# Fitting a helical minibinder to an Arthrobacter HPt domain

A histidine, the kind of residue that gives histidine phosphotransfer (HPt) domains their name, sits among the helices of this site. The target is an HPt domain-containing protein from Arthrobacter, possibly just one domain of it, and the binder is a 63-residue minibinder. All structures and binding effects here are computed, and none is measured.

Target: MLPALDEAVFATLAQELRSYPEALQFLADFDSMLPGRISRIGAALECGEGEEMTTALLSLHASAAMAGACELQHSTADALTTIRCSGVPLGYAHQLVLQLTDQAQHFTSSYRAFRHEAL

Starting binder: MSEKARILLRRFVRQAKKVFKQLIESAKSEGNEDFAKLLEELEKKFTEKVKEIDPDYKDEDEN

Here is the predicted structure of the unmutated complex.
Amino acid sequence: MLPALDEAVFATLAQELRSYPEALQFLADFDSMLPGRISRIGAALECGEGEEMTTALLSLHASAAMAGACELQHSTADALTTIRCSGVPLGYAHQLVLQLTDQAQHFTSSYRAFRHEAL
Amino acid sequence: MSEKARILLRRFVRQAKKVFKQLIESAKSEGNEDFAKLLEELEKKFTEKVKEIDPDYKDEDEN
């Protein structure tokens, strides 16, 4: 089972930065960008533009990996694999956006509980 | 550019490169050479952008 927020990944980020507050700020920035990044993915899939689809998905994937947002990380990796074949399946953009939106809400809830305990 | 910003950039680049590598290998193994070529071009553009931000960046394959 993938955690919505992997605290071990967060701990690694904080150690690399040598700053717990800066690692928390990265999570805050990541959380605030989620609606826009998911919207970009949805628009790219509706347009069917291969470069933009890859770029939008990669952007969310890499930042999710850094934040410990494991659900988002794995779902975007799976999506990149899916589109590597021909085209975008019918209804795929809608289904993926709903899935990513749900996972973003799970991350936000976990992040807020985590931040509250850290304060 | 601050040290903290360089650390964040390097981590982001590492994750992105891991995904590029996996997708390129998968595309080639399935015979989808057009998609593999698209991904290689995107990775090249990505690396060029990274070097503009951090001129000291060295690709792991270059070491």

Each variant is compared with its parent, the best design so far. The first parent has no reliably modelled position on the target. Changes always refer to binder residues.

## 1. Positions 7 and 12

Changing isoleucine 7 to valine and phenylalanine 12 to alanine, both in helix 1, gives a variant predicted to perform worse than the parent. Both changes remove hydrophobic surface, but neither design docks convincingly, so contacts cannot explain the result.

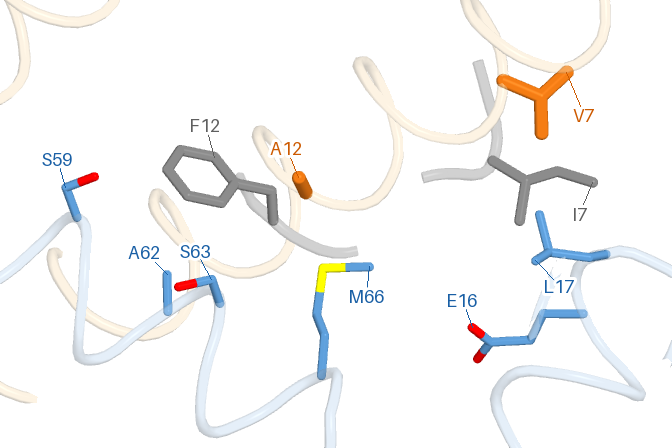
Isoleucine 7 to valine and phenylalanine 12 to alanine near target Leu17 and Met66, with old side chains gray, new ones orange and target residues blue. These views use one predicted model apiece and draw its polar contacts as dashes; only those that persist from model to model count as bonds in the text.

## 2. Positions 4 and 11

After changing lysine 4 to phenylalanine and arginine 11 to aspartate, the binder is expected to lose affinity. Helix 1 gives up two positive charges and gains a negative one, again without a dependable complex to interpret.

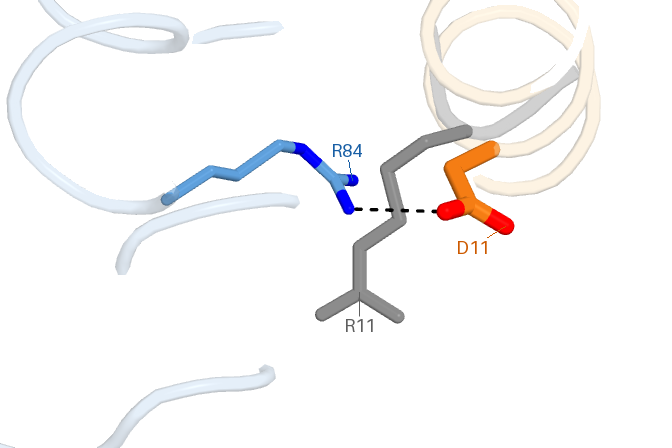
Arginine 11 to aspartate near target Arg84, with the parent laid onto the variant's pose.

## 3. Positions 30 and 42

Glutamate 30 to arginine in helix 1, with leucine 42 to valine in helix 2, is predicted to reduce binding. The placement remains uncertain, so neither the charge reversal nor the shorter side chain can be singled out.

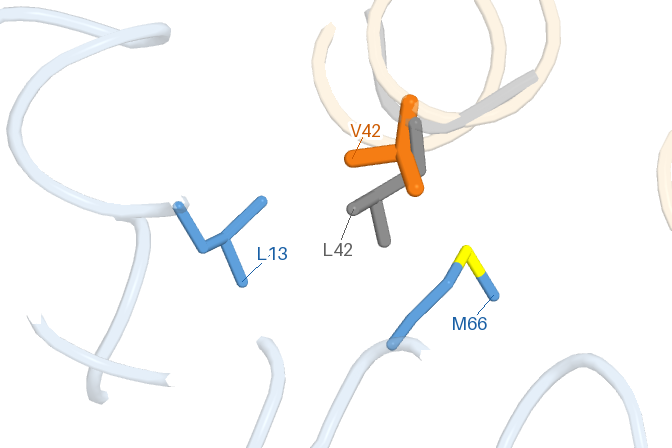
Leucine 42 to valine near target Leu13 and Met66, with the parent laid onto the variant's pose.

## 4. Positions 4 and 39

Lysine 4 to serine and leucine 39 to alanine together bring a large predicted gain in affinity. A well-defined complex appears, in which Ser4, early in helix 1, hydrogen-bonds to target Glu22. Ala39 in helix 2 makes no consistent target contact, though it could affect how the binder's helices fit together. The credit belongs to the pair, and this variant becomes the parent.

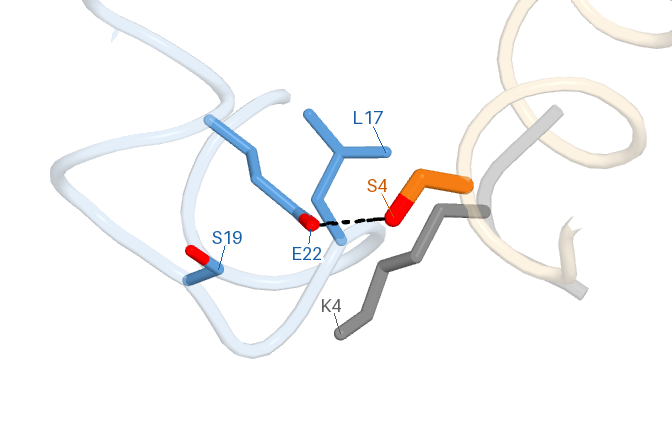
Lysine 4 to serine beside target Leu17, Ser19 and Glu22.

## 5. Position 38

With leucine 38 to lysine in helix 2, the modelled complex is likely no tighter or looser than the parent's. Leu38 rests against target Gly50 and Glu51, whereas lysine finds no lasting partner despite the nearby acid. The leucine contact seems to contribute little, and the parent stays.

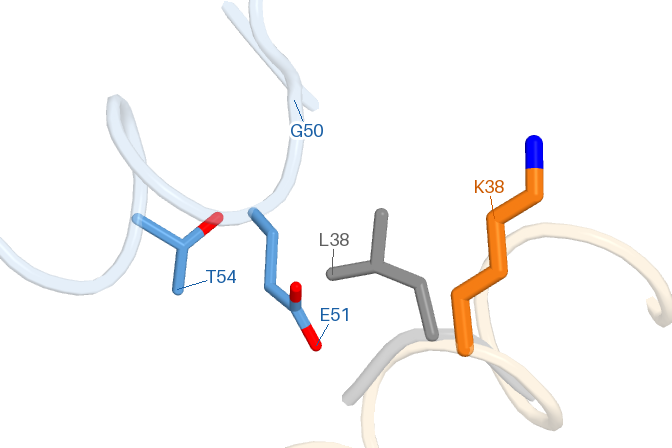
Leucine 38 to lysine near target Gly50, Glu51 and Thr54.

## 6. Position 35

The phenylalanine 35 to isoleucine variant is predicted to perform far worse than the parent. In helix 2, Phe35 lies against target Arg84; with isoleucine, the binder has no reliable placement. An aromatic face can pair with arginine's flat, charged group in a way that a branched aliphatic chain cannot, which may explain the loss.

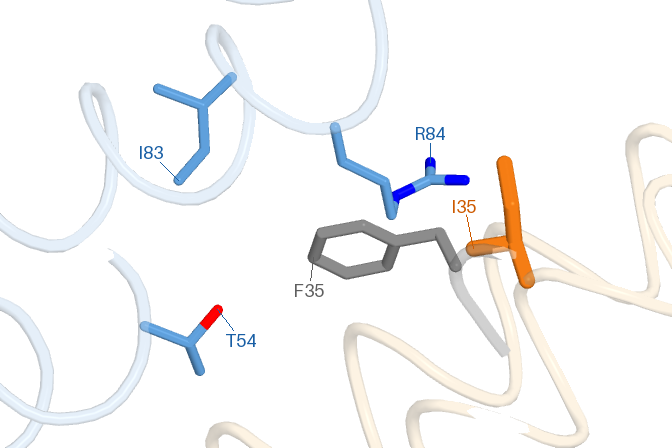
Phenylalanine 35 to isoleucine near target Thr54, Ile83 and Arg84.

## 7. Positions 4 and 26

After serine 4 to glutamate and serine 26 to glutamate, both in helix 1, expected affinity falls sharply. The parent's Ser4 hydrogen-bonds to target Glu22 and its Ser26 touches target Arg84, but the variant no longer docks clearly. Repulsion from target Glu22 is plausible, as is crowding at position 26.

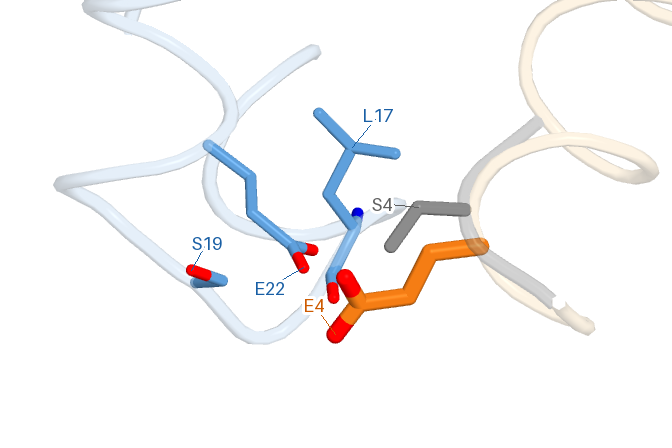
Serine 4 to glutamate near target Glu22, with the variant laid onto the parent's pose.

## 8. Position 38

Changing leucine 38 to phenylalanine improves predicted binding. The ring keeps leucine's contacts with target Gly50 and Glu51 and also reaches Thr54. Glycine leaves the target's backbone exposed, and a broad ring probably covers this patch more fully. This variant becomes the parent.

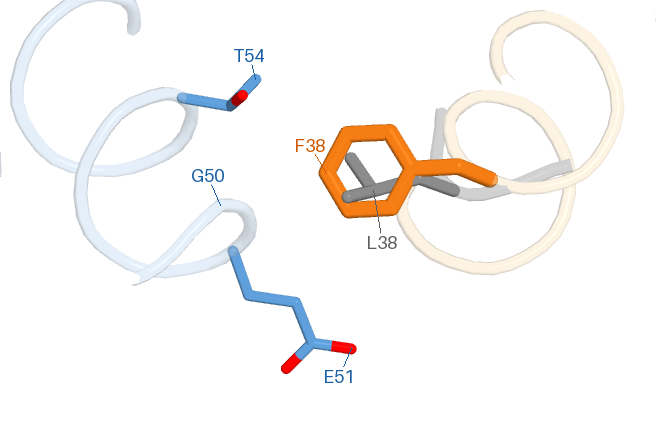
Leucine 38 to phenylalanine against target Gly50, Glu51 and Thr54.

## 9. Positions 15 and 20

Glutamine 15 to glutamate and phenylalanine 20 to tyrosine, both in helix 1, leave predicted affinity about level. Glu15 still meets target Ala62 and Ala65, and Tyr20 still meets target Leu58, although binder Ala16 loses its contact with that leucine. Both replacements roughly preserve shape, which may be why the pair is tolerated. Neither is kept.

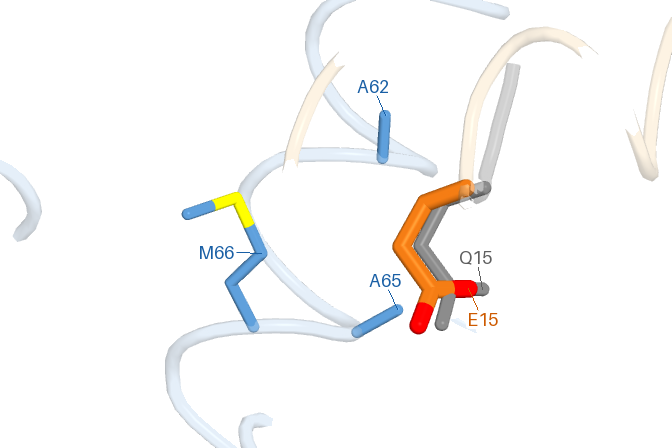
Glutamine 15 to glutamate beside target Ala62, Ala65 and Met66.

## 10. Positions 20 and 32

With phenylalanine 20 to tyrosine and asparagine 32 to aspartate, the modelled complex is likely looser. Tyr20 retains target Leu58, but loop residue 32 loses its glancing contact with target Arg84. Binder Ser26 trades packing for a hydrogen bond to that arginine, while binder Ala16 and Phe38 lose target Leu58 and Thr54, respectively. The scattered loss of packing may outweigh the new bond.

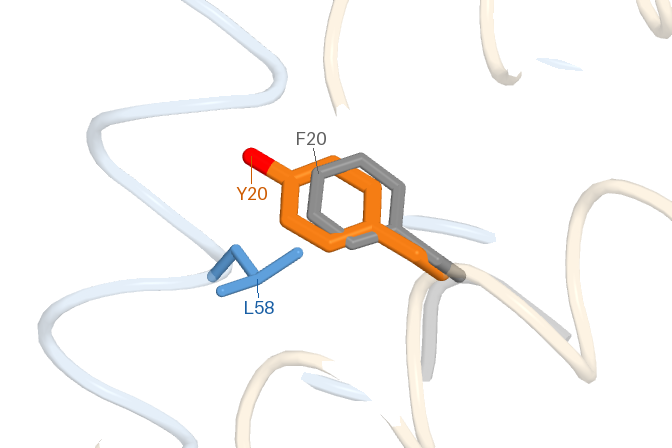
Phenylalanine 20 to tyrosine beside target Leu58.

## 11. Positions 4 and 12

Serine 4 to glutamate with phenylalanine 12 to tyrosine is predicted to perform far worse. In the parent, Ser4 bonds to target Glu22 and Phe12 nestles against target Ser59, Ala62 and Met66; the variant has no trustworthy pose. Both variants carrying Glu4 fare badly, which fits charge repulsion, but tyrosine's hydroxyl might also be hard to accommodate.

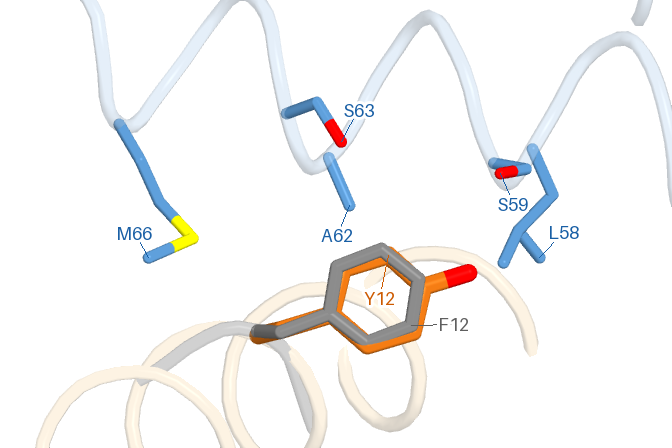
Phenylalanine 12 to tyrosine near target Ser59, Ala62 and Met66, with the variant laid onto the parent's pose.

## 12. Positions 30 and 32

After glutamate 30 to aspartate and asparagine 32 to aspartate, expected affinity roughly matches the parent's. Asp30 preserves the salt bridge to target Arg84, and Asp32 turns a faint contact into a second bridge. Binder Ala27 now touches that arginine, and Ser26 switches from packing to hydrogen bonding. The added polar contacts may only repay the cost of displacing water, and the parent stays.

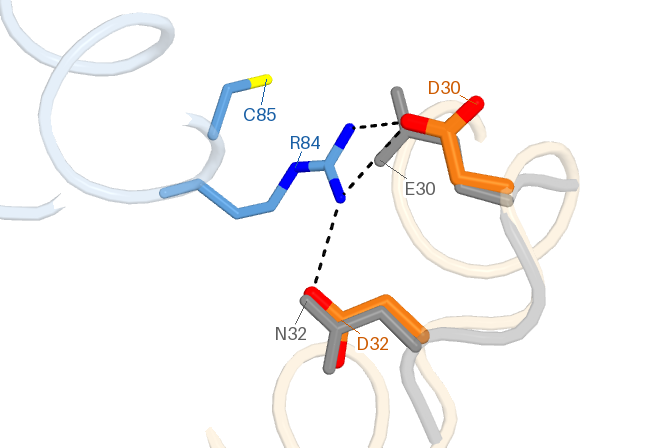
Glutamate 30 to aspartate and asparagine 32 to aspartate near target Arg84 and Cys85.

## 13. Position 11

Arginine 11 to histidine in helix 1 reduces predicted binding. Arg11 lies against target Glu16 and Met66 and forms a salt bridge with the glutamate. The shorter, mostly neutral histidine keeps Met66 but offers Glu16 only a hydrogen bond, so the missing charge is a likely cause. Binder Ser26 also loses its packing against target Arg84.

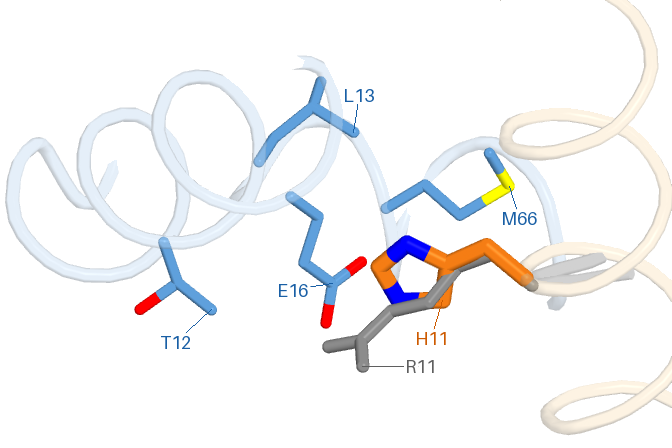
Arginine 11 to histidine beside target Glu16 and Met66.

## 14. Positions 32 and 41

Asparagine 32 to aspartate with glutamate 41 to asparagine brings a predicted affinity loss. Residue 32 only grazes target Arg84 in either form, and residue 41 in helix 2 has no stable target contact before or after. Binder Ser26 no longer packs against that arginine, but otherwise the contacts explain little.

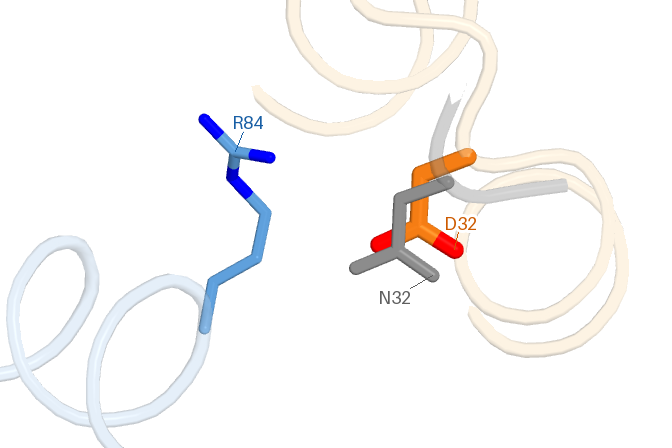
Asparagine 32 to aspartate near target Arg84.

## 15. Position 11

With arginine 11 to lysine, the modelled complex is likely about as tight as the parent's. Lysine keeps the salt bridge to target Glu16 and the contact with Met66, while its other packing shifts from Glu16 to target Leu13. Together with the histidine result, this suggests that a long, positive side chain is what counts. Arg11 stays.

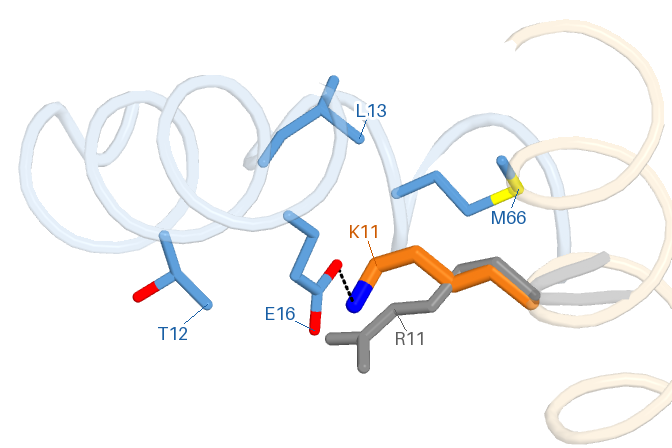
Arginine 11 to lysine among target Leu13, Glu16 and Met66.

## 16. Position 35

The phenylalanine 35 to leucine variant is predicted to perform far worse. Leucine still touches target Arg84, yet binder Phe38 loses target Thr54. As with isoleucine, hydrophobic character alone seems insufficient: the ring may both suit the arginine and help position helix 2.

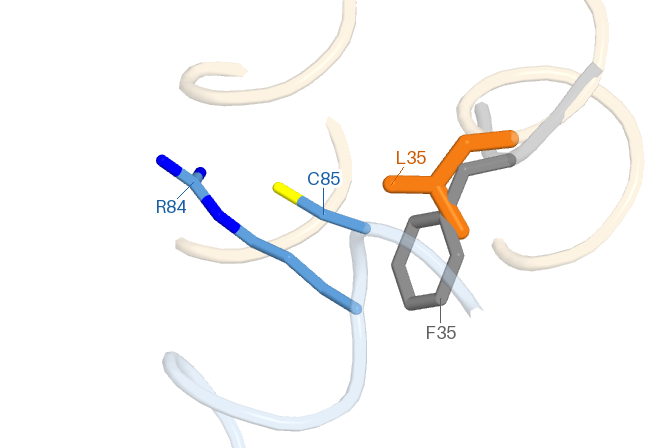
Phenylalanine 35 to leucine near target Arg84 and Cys85.

## 17. Positions 8 and 14

After leucine 8 to alanine and arginine 14 to leucine, both in helix 1, expected affinity drops steeply. The parent's Leu8 fits against target Leu17, Phe26 and Met66, while Arg14 merely brushes target Glu16. The variant has no dependable placement. Emptying the hydrophobic patch is the likelier cause, though the two changes are not tested separately.

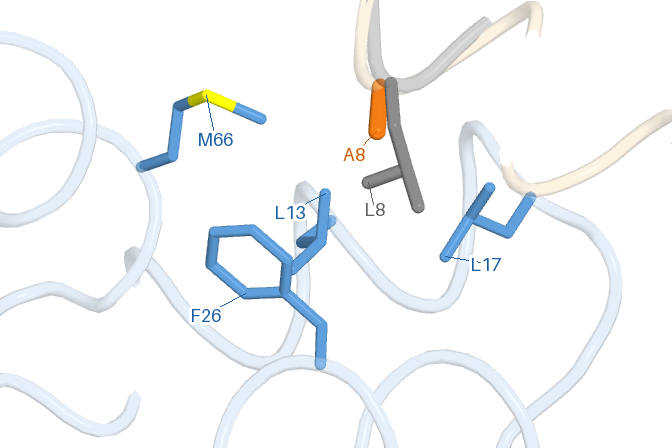
Leucine 8 to alanine near target Leu17, Phe26 and Met66, with the variant laid onto the parent's pose.

## What this target wants

The best design is variant 8, which carries lysine 4 to serine, leucine 39 to alanine and leucine 38 to phenylalanine. It has a confidently modelled interface and is predicted to bind far better than the start.

Final binder: MSESARILLRRFVRQAKKVFKQLIESAKSEGNEDFAKFAEELEKKFTEKVKEIDPDYKDEDEN

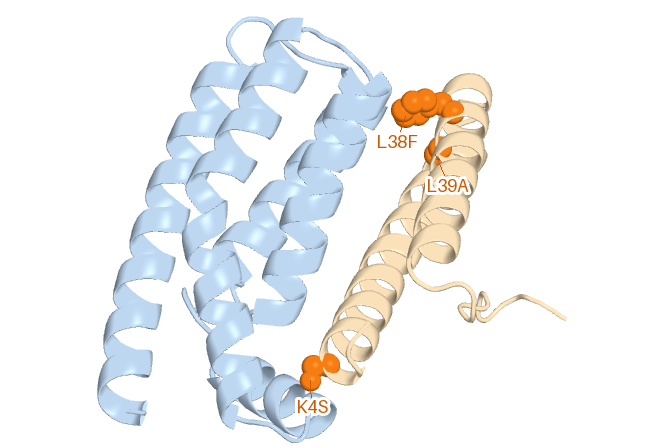
The final complex, with the target pale blue, the binder pale orange and side chains that differ from the start as orange spheres.

Along helix 1, the predictions favor hydrophobic side chains. Binder Ile7, Leu8 and Phe12 cover the surface around target Leu17, Phe26 and Met66, while binder Ala16, Val19 and Phe20 gather on target Leu58, with Val19 also touching target His61. They also favor arginine or lysine at binder position 11, facing target Glu16, and Ser4 opposite target Glu22, though that serine is only tested together with Ala39.

Further along, the predictions favor phenylalanine at binder position 35 against target Arg84, with an acid at position 30 bridging to the same arginine. A second phenylalanine at 38 covers target Gly50, Glu51 and Thr54, supported by binder Leu42 and a salt bridge from binder Lys45 to target Glu51.

The clearest things to avoid are isoleucine or leucine at 35 and histidine at 11. Paired changes also argue, less firmly, against glutamate at 4 and alanine at 8. Aspartate at 32 brings no predicted gain in any combination tried, even when it adds a salt bridge.